Nanobody design against a Candidatus Omnitrophota response regulator

The target was a two-component system response regulator from unclassified Candidatus Omnitrophota, possibly a single domain of it.

Target sequence: MSEMILIMKKRILVIEDEREISMIMRMRLEAAGYAVTEAFDGEEGLSQAKTCRPDLILLDLVLPKMSGMQILDELKRDEKYRFIPIVIVTGLTQDAANHQAAVSKADAYFLKPYDTIELMTTVADFLKDGSPQR

Starting nanobody, numbered sequentially along the chain: QVQLQESGGGSVQPGGSLTLSCAASGYISSVNEYGWFRQAPGKENEGVAAIDYRTGDPTYADSVKGRFTISRDNAKDTVYLRMNSLKPEDTAIYYCASLTWDSSARKFYLYWGQGTQVTVSS

The two are predicted to dock like this:
Amino acid sequence: MSEMILIMKKRILVIEDEREISMIMRMRLEAAGYAVTEAFDGEEGLSQAKTCRPDLILLDLVLPKMSGMQILDELKRDEKYRFIPIVIVTGLTQDAANHQAAVSKADAYFLKPYDTIELMTTVADFLKDGSPQR
Amino acid sequence: QVQLQESGGGSVQPGGSLTLSCAASGYISSVNEYGWFRQAPGKENEGVAAIDYRTGDPTYADSVKGRFTISRDNAKDTVYLRMNSLKPEDTAIYYCASLTWDSSARKFYLYWGQGTQVTVSS
Repeated sequence: MSEMILIMKKRILVIEDEREISMIMRMRLEAAGYAVTEAFDGEEGLSQAKTCRPDLILLDLVLPKMSGMQILDELKRDEKYRFIPIVIVTGLTQDAANHQAAVSKADAYFLKPYDTIELMTTVADFLKDGSPQR
Repeated sequence: QVQLQESGGGSVQPGGSLTLSCAASGYISSVNEYGWFRQAPGKENEGVAAIDYRTGDPTYADSVKGRFTISRDNAKDTVYLRMNSLKPEDTAIYYCASLTWDSSARKFYLYWGQGTQVTVSS
């Protein structure tokens, strides 16, 4: 007997201060079937993370108003939000301690330049419903 | 570090086709992706399509999916946007952009061409 499965779009929050860079990422995510919300600074990003409760966050560390590290720290410290997967996509930082902390706290870390197929595969893996492997 | 030059714009009737080209030069080995963007008069910039430099994996905005095709020829360092079934709402200045790693600044930048006009009207 077949079952009808209601498929609901997973929601992704993209936090990236460069609007056109965010548009490229949104196009890829939407083409893969995700619903996307964008934030263009750290304060907006943190606010949207809490109010929208996305299924996954793509986060750049270098942001105006509030750094991506502050967002990462606040969300991972808070029991209401700490289970939201956070994938870092960022350029090199000059502060090795902040880089190390981001790698240890984030759910995945992508340094620009990155492989877009590998990024999209990682996002899909975090958003799977736990389907059995063969 | 990357210079981009668009060509192929022009005027066409609804249902027509155009192919835009974007010639890239300079330090192109650091390009992560190429993208096409457009800006209609009085509107914000809109992403149209993007293509991974290394793998050639494309993506499209919903508004153009099925009508536009992005491709690249790395031997010619050129990115293309084939536009079919053009509509008046496709009227805009089209910009080529590259998402490029700048090793001296340790940061990604978007480098832009000067734009090429596409006009779709009867």

All structures and changes in binding described here came from computation, not experiment.

Trial 1 made four swaps in the starting nanobody: p.Asn32Ile, p.Ala50Tyr, p.Ile51Trp and p.Phe108Trp. Asn32 had rested on target Pro113 and hydrogen-bonded to the Tyr114 backbone. Ala50 had packed against target Ile24, Ile51 had grazed Arg28, and Phe108 had lain on Lys112 and Pro113. The variant was predicted to bind far worse. It could not be placed reliably on the target, so its contacts offered no explanation, though three enlarged side chains may have crowded the interface.

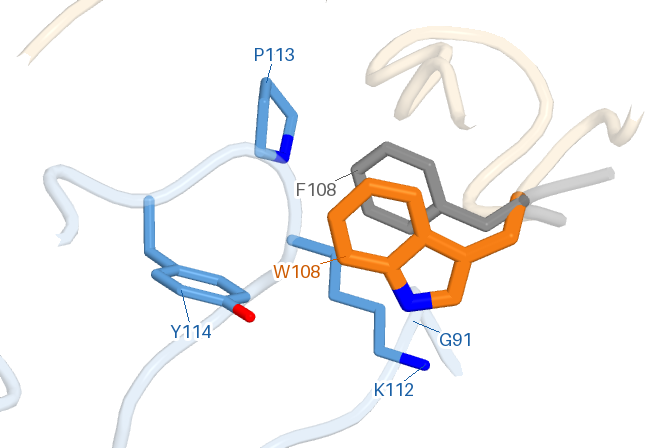
The p.Phe108Trp swap, laid onto the earlier pose near target Lys112 and Pro113, with the old side chain gray, the new one orange and target residues blue. Dashes in these pictures mark polar contacts in a single prediction; the discussion ignores those that don't recur across predictions.

Trial 2, again from the start, combined p.Ile28Thr, p.Ser30Asn and p.Val31Thr in CDR1 with p.Phe108Asp in CDR3. Of the old residues, only Phe108 had steadily touched the target, at Lys112 and Pro113. This set was predicted to boost binding greatly and became the running best. Asp108 packed against target Ile21 and formed a salt bridge with Lys112, despite the like charges of Glu16 and Asp60 nearby. Asn30 brushed target Pro113, and binder Asp62 no longer sat close to target Glu30. The salt bridge may have helped, but its share could not be separated from the CDR1 swaps.

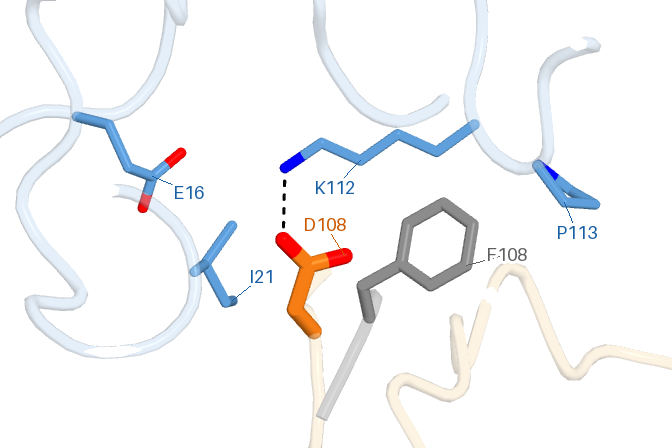
The p.Phe108Asp swap with target Glu16, Ile21, Lys112 and Pro113.

Trial 3 introduced p.Asp52Tyr and p.Thr55Glu in CDR2. Asp52, close to target Asp115, had hydrogen-bonded to both the side chain and backbone of Thr116, while Thr55 had only skimmed that stretch. By the score, the pair was far inferior to the running best. Tyr52 still touched target Thr116 but hydrogen-bonded to Arg28 instead. Binder Asp57 lost its salt bridge to target Arg28, and Asn32 its bond to Tyr114. The ring probably disrupted a polar network that suited a short side chain.

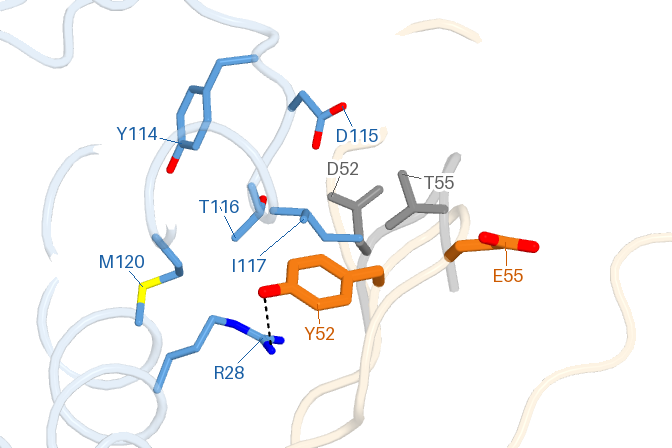
The p.Asp52Tyr and p.Thr55Glu swaps with target Arg28, Asp115, Thr116 and Ile117.

Trial 4 paired p.Ala50Tyr with p.Asp57Tyr. Ala50 had sat against target Ile24, and Asp57 had touched Ile117 and held Arg28 through a salt bridge and a backbone hydrogen bond. Binding was predicted to diminish sharply. Tyr50 reached target Ile24 and Met27, and Tyr57 covered Thr116 and Ile117, but both links from position 57 to Arg28 vanished. Binder Thr59 also lost its bond to the target's Met27 backbone. The added bulk may have displaced CDR2 from the helix.

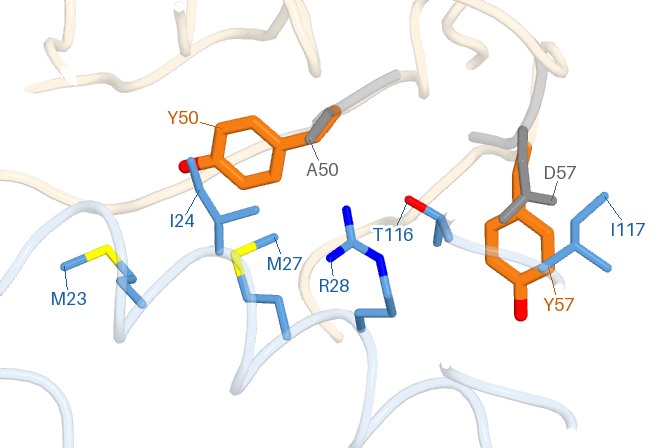
The p.Asp57Tyr and p.Ala50Tyr swaps with target Ile24, Met27, Arg28 and Ile117.

In trial 5, p.Asn30Asp and p.Pro58Arg replaced residues in light contact with target Pro113 and Arg28, respectively. The variant was predicted to bind worse. Neither new residue touched the target steadily. Such small contact changes explained little, although losing the proline could have loosened CDR2.

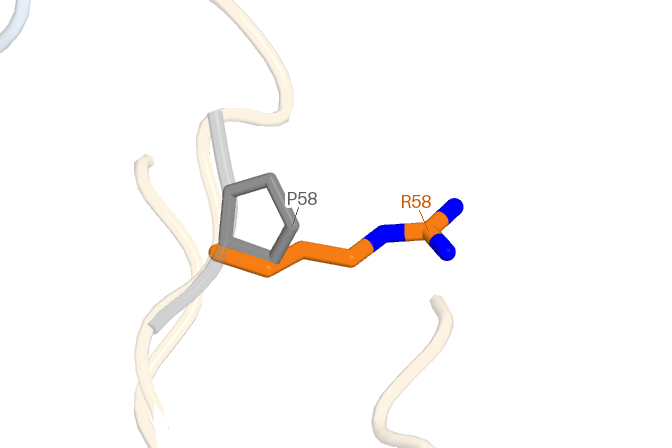
The p.Pro58Arg swap, with no target residue close enough to be drawn.

Trial 6 brought together p.Ala50Leu, p.Asp52Lys, p.Thr55Ala and p.Leu99Ile. Ala50 and Leu99 had packed against target Ile24 and Ile21, Asp52 had gripped Thr116, and Thr55 had lain lightly beside it. The combination was predicted to be highly damaging. The pose shifted, putting Leu50 on target Met27 and Ile99 on Ile24, while Ala55 touched nothing steadily. Lys52 hydrogen-bonded to target Thr116 but not its backbone, and binder Asn32 let go of target Pro113 and Tyr114. Longer side chains at 50 and 52 plausibly pushed the nanobody out of register.

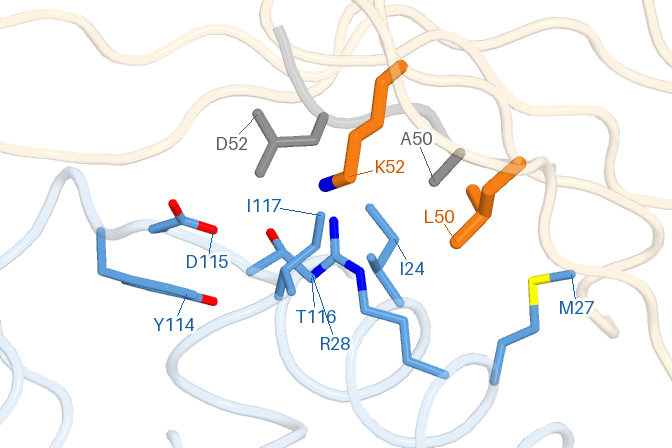
The p.Asp52Lys and p.Ala50Leu swaps with target Ile24, Met27 and Thr116.

Trial 7 tested p.Arg54Lys and p.Leu110Ser. Arg54 had skirted the target's loop from Pro113 to Asp115, and Leu110 had packed against Glu20. These swaps were predicted to be strongly deleterious. Lys54 made no lasting contact, and Ser110 only grazed target Glu18 and Glu20. Both side chains were shorter than before, and serine probably left the start of the target's helix poorly covered.

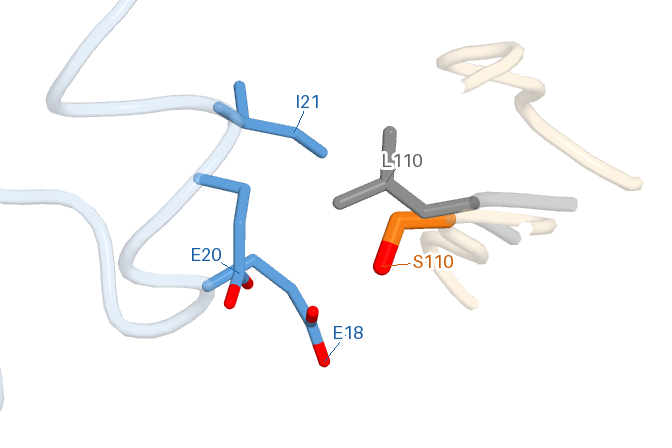
The p.Leu110Ser swap with target Glu18, Glu20 and Ile21.

Trial 8 made p.Asn32Gln and p.Arg106Ala. Asn32 had lain against target Pro113 and Tyr114, bonding to the latter's backbone, while Arg106 had brushed Leu92, Thr93 and Gln94. The result was superior by the score and became the running best. Gln32 preserved the asparagine's contacts, and Ala106 settled against target Thr93, though binder Glu33 came off target Thr116. The longer amide may have fitted more comfortably, or removing a flexible arginine may have helped; the contacts did not distinguish the two.

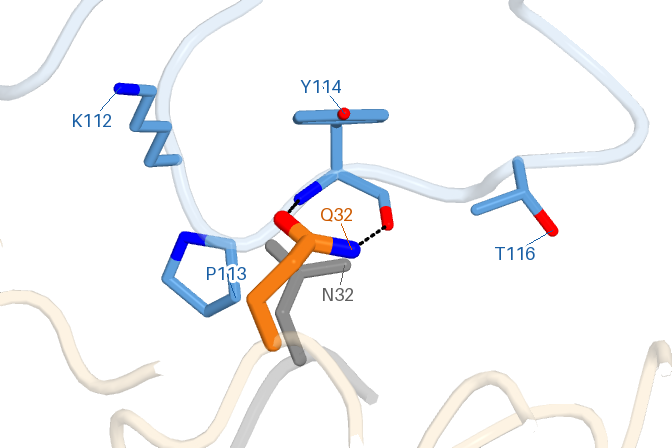
The p.Asn32Gln swap with target Pro113, Tyr114 and Thr116.

Trial 9 combined p.Ser29Phe, p.Asp108Phe and p.Tyr109Lys. Ser29 and Tyr109 had had no steady target contact, whereas Asp108 had touched Ile21 and paired with Lys112, near Glu16 and Asp60. The new design was predicted to bind better and took over as the running best. The restored Phe108 packed against target Lys112, and the other two new residues stayed off the target. Binder Ala50 and Trp101 lost their packing on target Ile24 and Lys112, respectively. Removing an acid from acidic surroundings may have offset the lost salt bridge. This also suggested that the gain in trial 2 had owed something to CDR1.

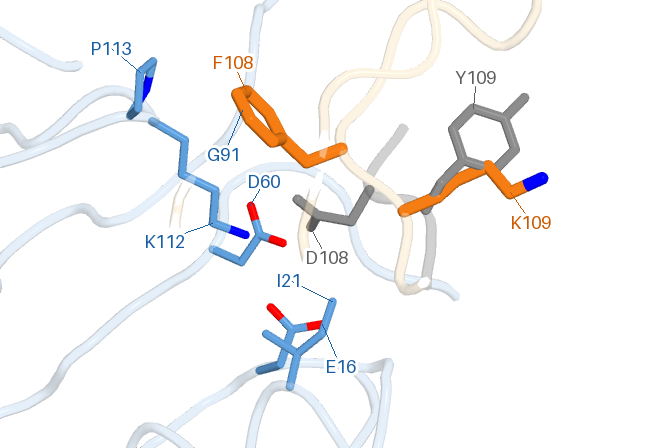
The p.Asp108Phe and p.Tyr109Lys swaps with target Glu16, Asp60 and Lys112.

Trial 10 introduced p.Thr55Asp, p.Asp57Leu and p.Ala106Trp. Thr55 had lightly touched target Asp115 and Thr116, and Ala106 had just reached Gln94. Asp57 had bonded to target Arg28 and Thr116 and rested on Ile117. The set was predicted to be about neutral, and the running best stood. Leu57 gave up the salt bridge but kept the backbone bond to target Arg28 and packed against Thr116 and Ile117. Asp55 bonded to the backbone of those last two residues, Trp106 spread over target Leu92 to Gln94, and binder Arg54 paired with target Asp115. These gains apparently balanced the losses and the repulsion between Asp55 and target Asp115.

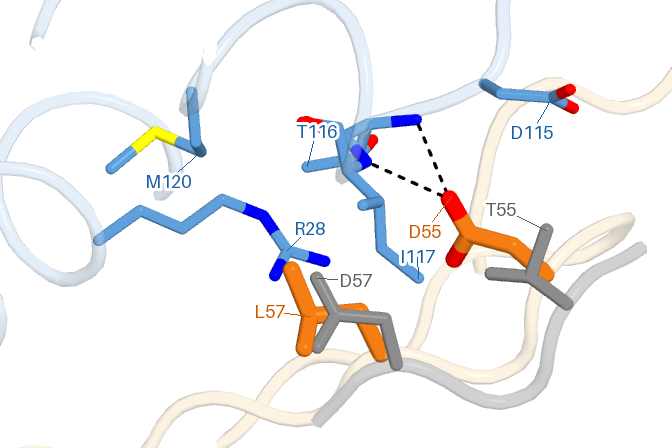
The p.Asp57Leu and p.Thr55Asp swaps with target Arg28, Asp115, Thr116 and Ile117.

Trial 11 tried p.Thr59Asp, p.Trp101Phe and p.Phe108Ala. Thr59 had packed against target Met27 and Arg28 and bonded to the Met27 backbone. Trp101 had covered target Leu92, and Phe108 Lys112. A large drop in binding was predicted. Asp59 traded the backbone bond for a salt bridge with target Arg28, Phe101 moved to Pro113, and Ala108 scarcely reached Lys112. Binder Asp52 and Asp57 also lost bonds around target Thr116. The new charge pair apparently could not repay these losses and the thinner CDR3 packing.

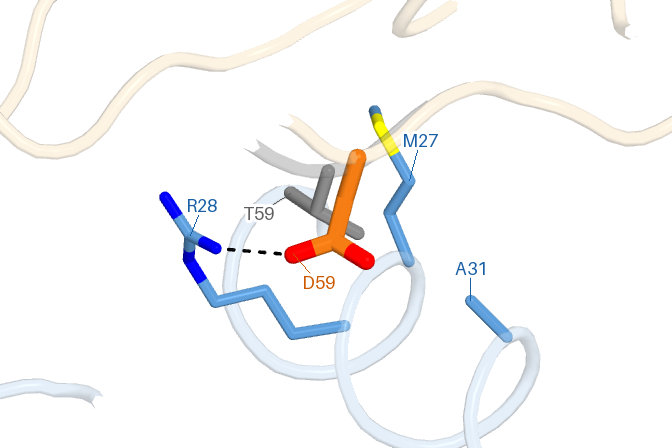
The p.Thr59Asp swap with target Met27, Arg28 and Ala31.

Trial 12 consisted of p.Asn30Ser and p.Phe108Leu, at residues that had packed against target Pro113 and Lys112, respectively. The variant proved far inferior by the score. Leu108 still met target Lys112, but Ser30 made no steady contact. Reduced coverage of this loop was a possible cause, though the visible change was small for so large an effect.

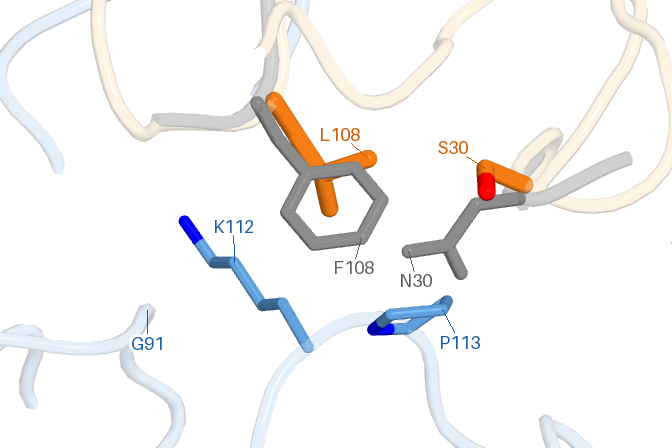
The p.Phe108Leu and p.Asn30Ser swaps with target Gly91, Lys112 and Pro113.

Trial 13 made p.Gln32Thr, p.Gly56Asn and p.Phe108Trp. Gln32 had held target Pro113 and Tyr114, Gly56 had had no steady partner, and Phe108 had rested on Lys112. Together the swaps were predicted to diminish binding greatly. Trp108 touched target Ile21 and Lys112 through Tyr114, and Asn56 stayed clear. Thr32, however, only grazed target Pro113, and binder Asp52 lost its hydrogen bonds to target Thr116. Broader packing seemed a poor substitute for those polar anchors.

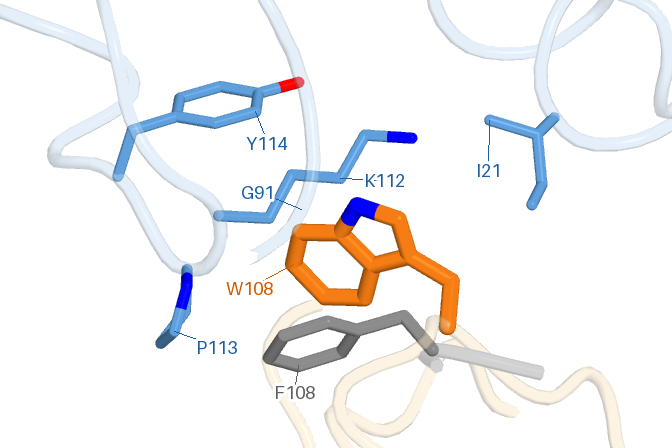
The p.Phe108Trp swap with target Ile21, Lys112, Pro113 and Tyr114.

Trial 14 recombined p.Gln32Thr and p.Phe108Leu, replacing the amide bonded to the target's Tyr114 backbone and the ring on Lys112. This design was predicted to bind much worse than the running best. Leu108 stayed on target Lys112, but Thr32 merely skimmed the loop, probably too short to make the backbone bond. Binder Asp57 lost its bond to target Thr116, while Asn45 gained one to Glu20. Neither swap was tested alone, so either could have been responsible.

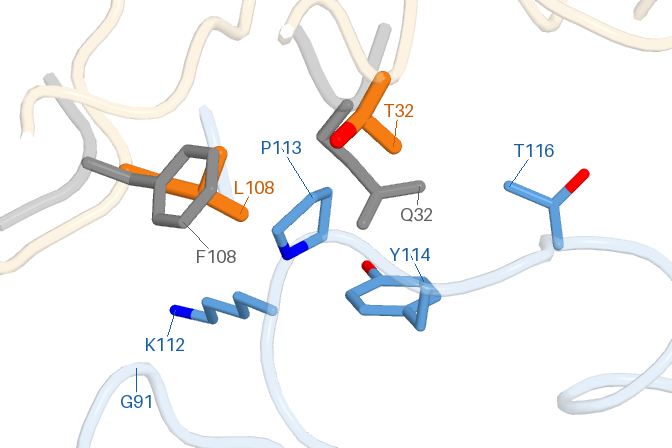
The p.Gln32Thr and p.Phe108Leu swaps with target Lys112, Pro113 and Tyr114.

Trial 15 combined p.Ala50Asp, p.Asp52Arg, p.Leu99Thr and p.Leu110Met. Ala50 had sat lightly against target Ile24, Met27 and Arg28, and Asp52 had bonded to Thr116. Both leucines had touched target Ile21, with Leu110 also on Glu20. The swaps were predicted to be severely damaging. No dependable pose emerged, leaving the cause open. Placing an acid by a hydrophobic patch and an arginine near target Arg28 could both have contributed.

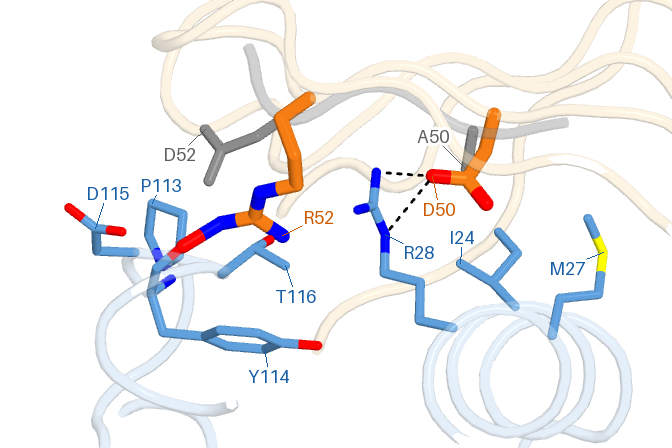
The p.Asp52Arg and p.Ala50Asp swaps with target Ile24, Arg28 and Thr116.

Trial 16 tested p.Ala50Arg, p.Thr55Ser and p.Pro58Asn. All three old residues had made only slight contact: Ala50 with target Ile24, Met27 and Arg28, Thr55 with Asp115 and Thr116, and Pro58 with Arg28. The outcome was far inferior by the score. Arg50 pressed against target Ile24 and the like-charged Arg28, while Ser55 and Asn58 fell out of contact. Binder Asp52 and Asp57 lost their backbone hydrogen bonds with the target, suggesting that bulk and repulsion had unseated CDR2.

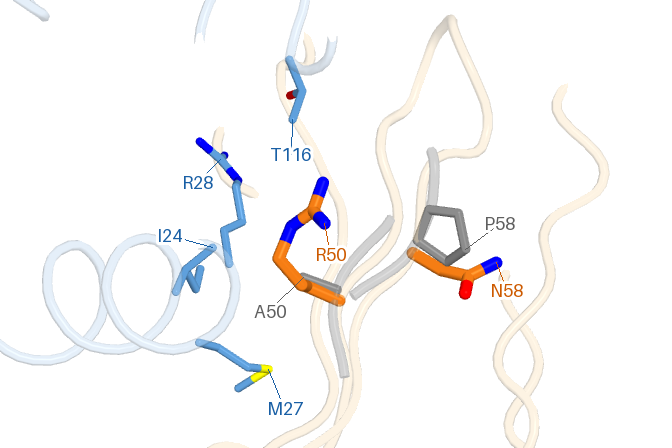
The p.Ala50Arg and p.Pro58Asn swaps with target Ile24, Met27 and Arg28.

Trial 17 introduced p.Asn30Asp, p.Thr31Asp, p.Glu33Arg and p.Leu110Ile. Asn30 and, more faintly, Thr31 had touched target Pro113. Glu33 had formed a salt bridge with target Arg28, and Leu110 had covered Glu20 and Ile21. Binding was predicted to be far worse. The modelled pose was too uncertain to yield contacts, but reversing the charge that faced target Arg28 was a plausible cause.

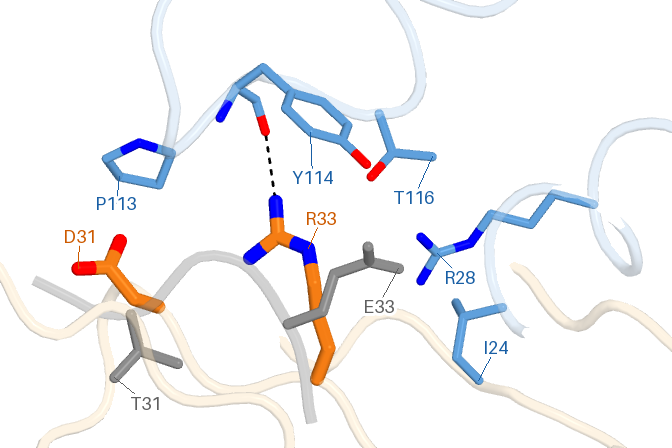
The p.Glu33Arg and p.Thr31Asp swaps with target Arg28 and Pro113.

Trial 18 made p.Glu33Thr, p.Ala50Trp, p.Ile51Ser and p.Asp57Phe. Glu33 and Asp57 had each formed a salt bridge with target Arg28, which Ala50 and Ile51 had only brushed. The set was predicted to be strongly deleterious. Thr33 hydrogen-bonded to target Arg28, Ser51 still grazed it, and binder Asp52 took up a salt bridge with it. Trp50 lay on target Ile24 and Met27, and Phe57 on Thr116 and Ile117. As in trial 4, binder Thr59 lost its bond to the target's Met27 backbone, hinting again that the rings had displaced CDR2.

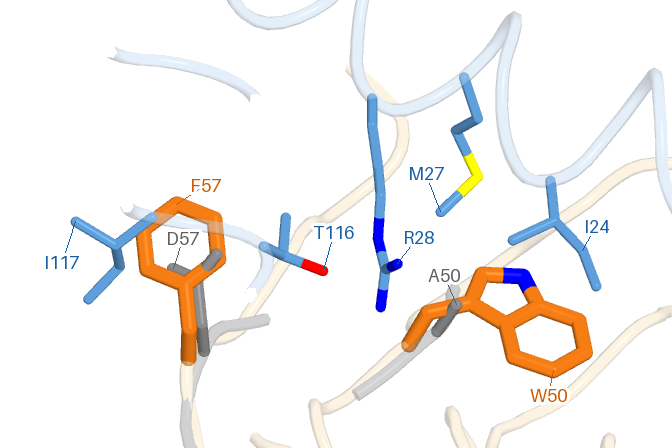
The p.Asp57Phe and p.Ala50Trp swaps with target Ile24, Met27, Arg28 and Ile117.

The best design overall came from trial 9. It was predicted to bind far better than the start, with a confidently modelled interface. It carried p.Ile28Thr, p.Ser29Phe, p.Ser30Asn, p.Val31Thr, p.Asn32Gln, p.Arg106Ala and p.Tyr109Lys, with position 108 back to phenylalanine.

Final sequence: QVQLQESGGGSVQPGGSLTLSCAASGYTFNTQEYGWFRQAPGKENEGVAAIDYRTGDPTYADSVKGRFTISRDNAKDTVYLRMNSLKPEDTAIYYCASLTWDSSAAKFKLYWGQGTQVTVSS

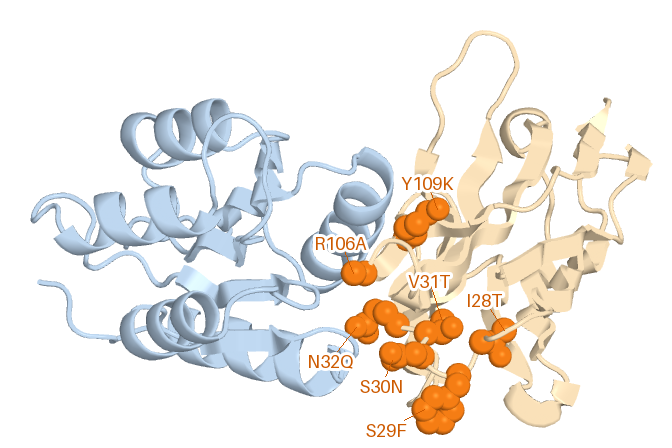
The whole final complex, with the target pale blue, the binder pale orange and side chains that differ from the start as orange spheres.

Against this target, the predictions favored short polar side chains around Arg28 and Thr116, supplied by binder Glu33, Asp52, Asp57 and Thr59. Leucine at 57 was tolerated alongside other swaps. For the target's Pro113 and Tyr114, they favored amides at binder positions 30 and 32, with the latter bonding to the backbone. The target's helix from Glu20 to Ile24 was covered by hydrophobic binder residues Phe37, Leu99, Leu110 and Trp112, while Trp101 met target Leu92. Facing target Lys112, both phenylalanine and aspartate at 108 appeared in improved designs.

The predictions disfavored every design that enlarged binder Ala50, replaced Asp52 or Leu110, put a ring at 57, lost the amide at 32 or brought positive charge toward target Arg28. Because swaps always came in groups, these were patterns rather than isolated effects. Overall, the predictions favored keeping the hydrogen bonds to the target's backbone over adding bulky packing.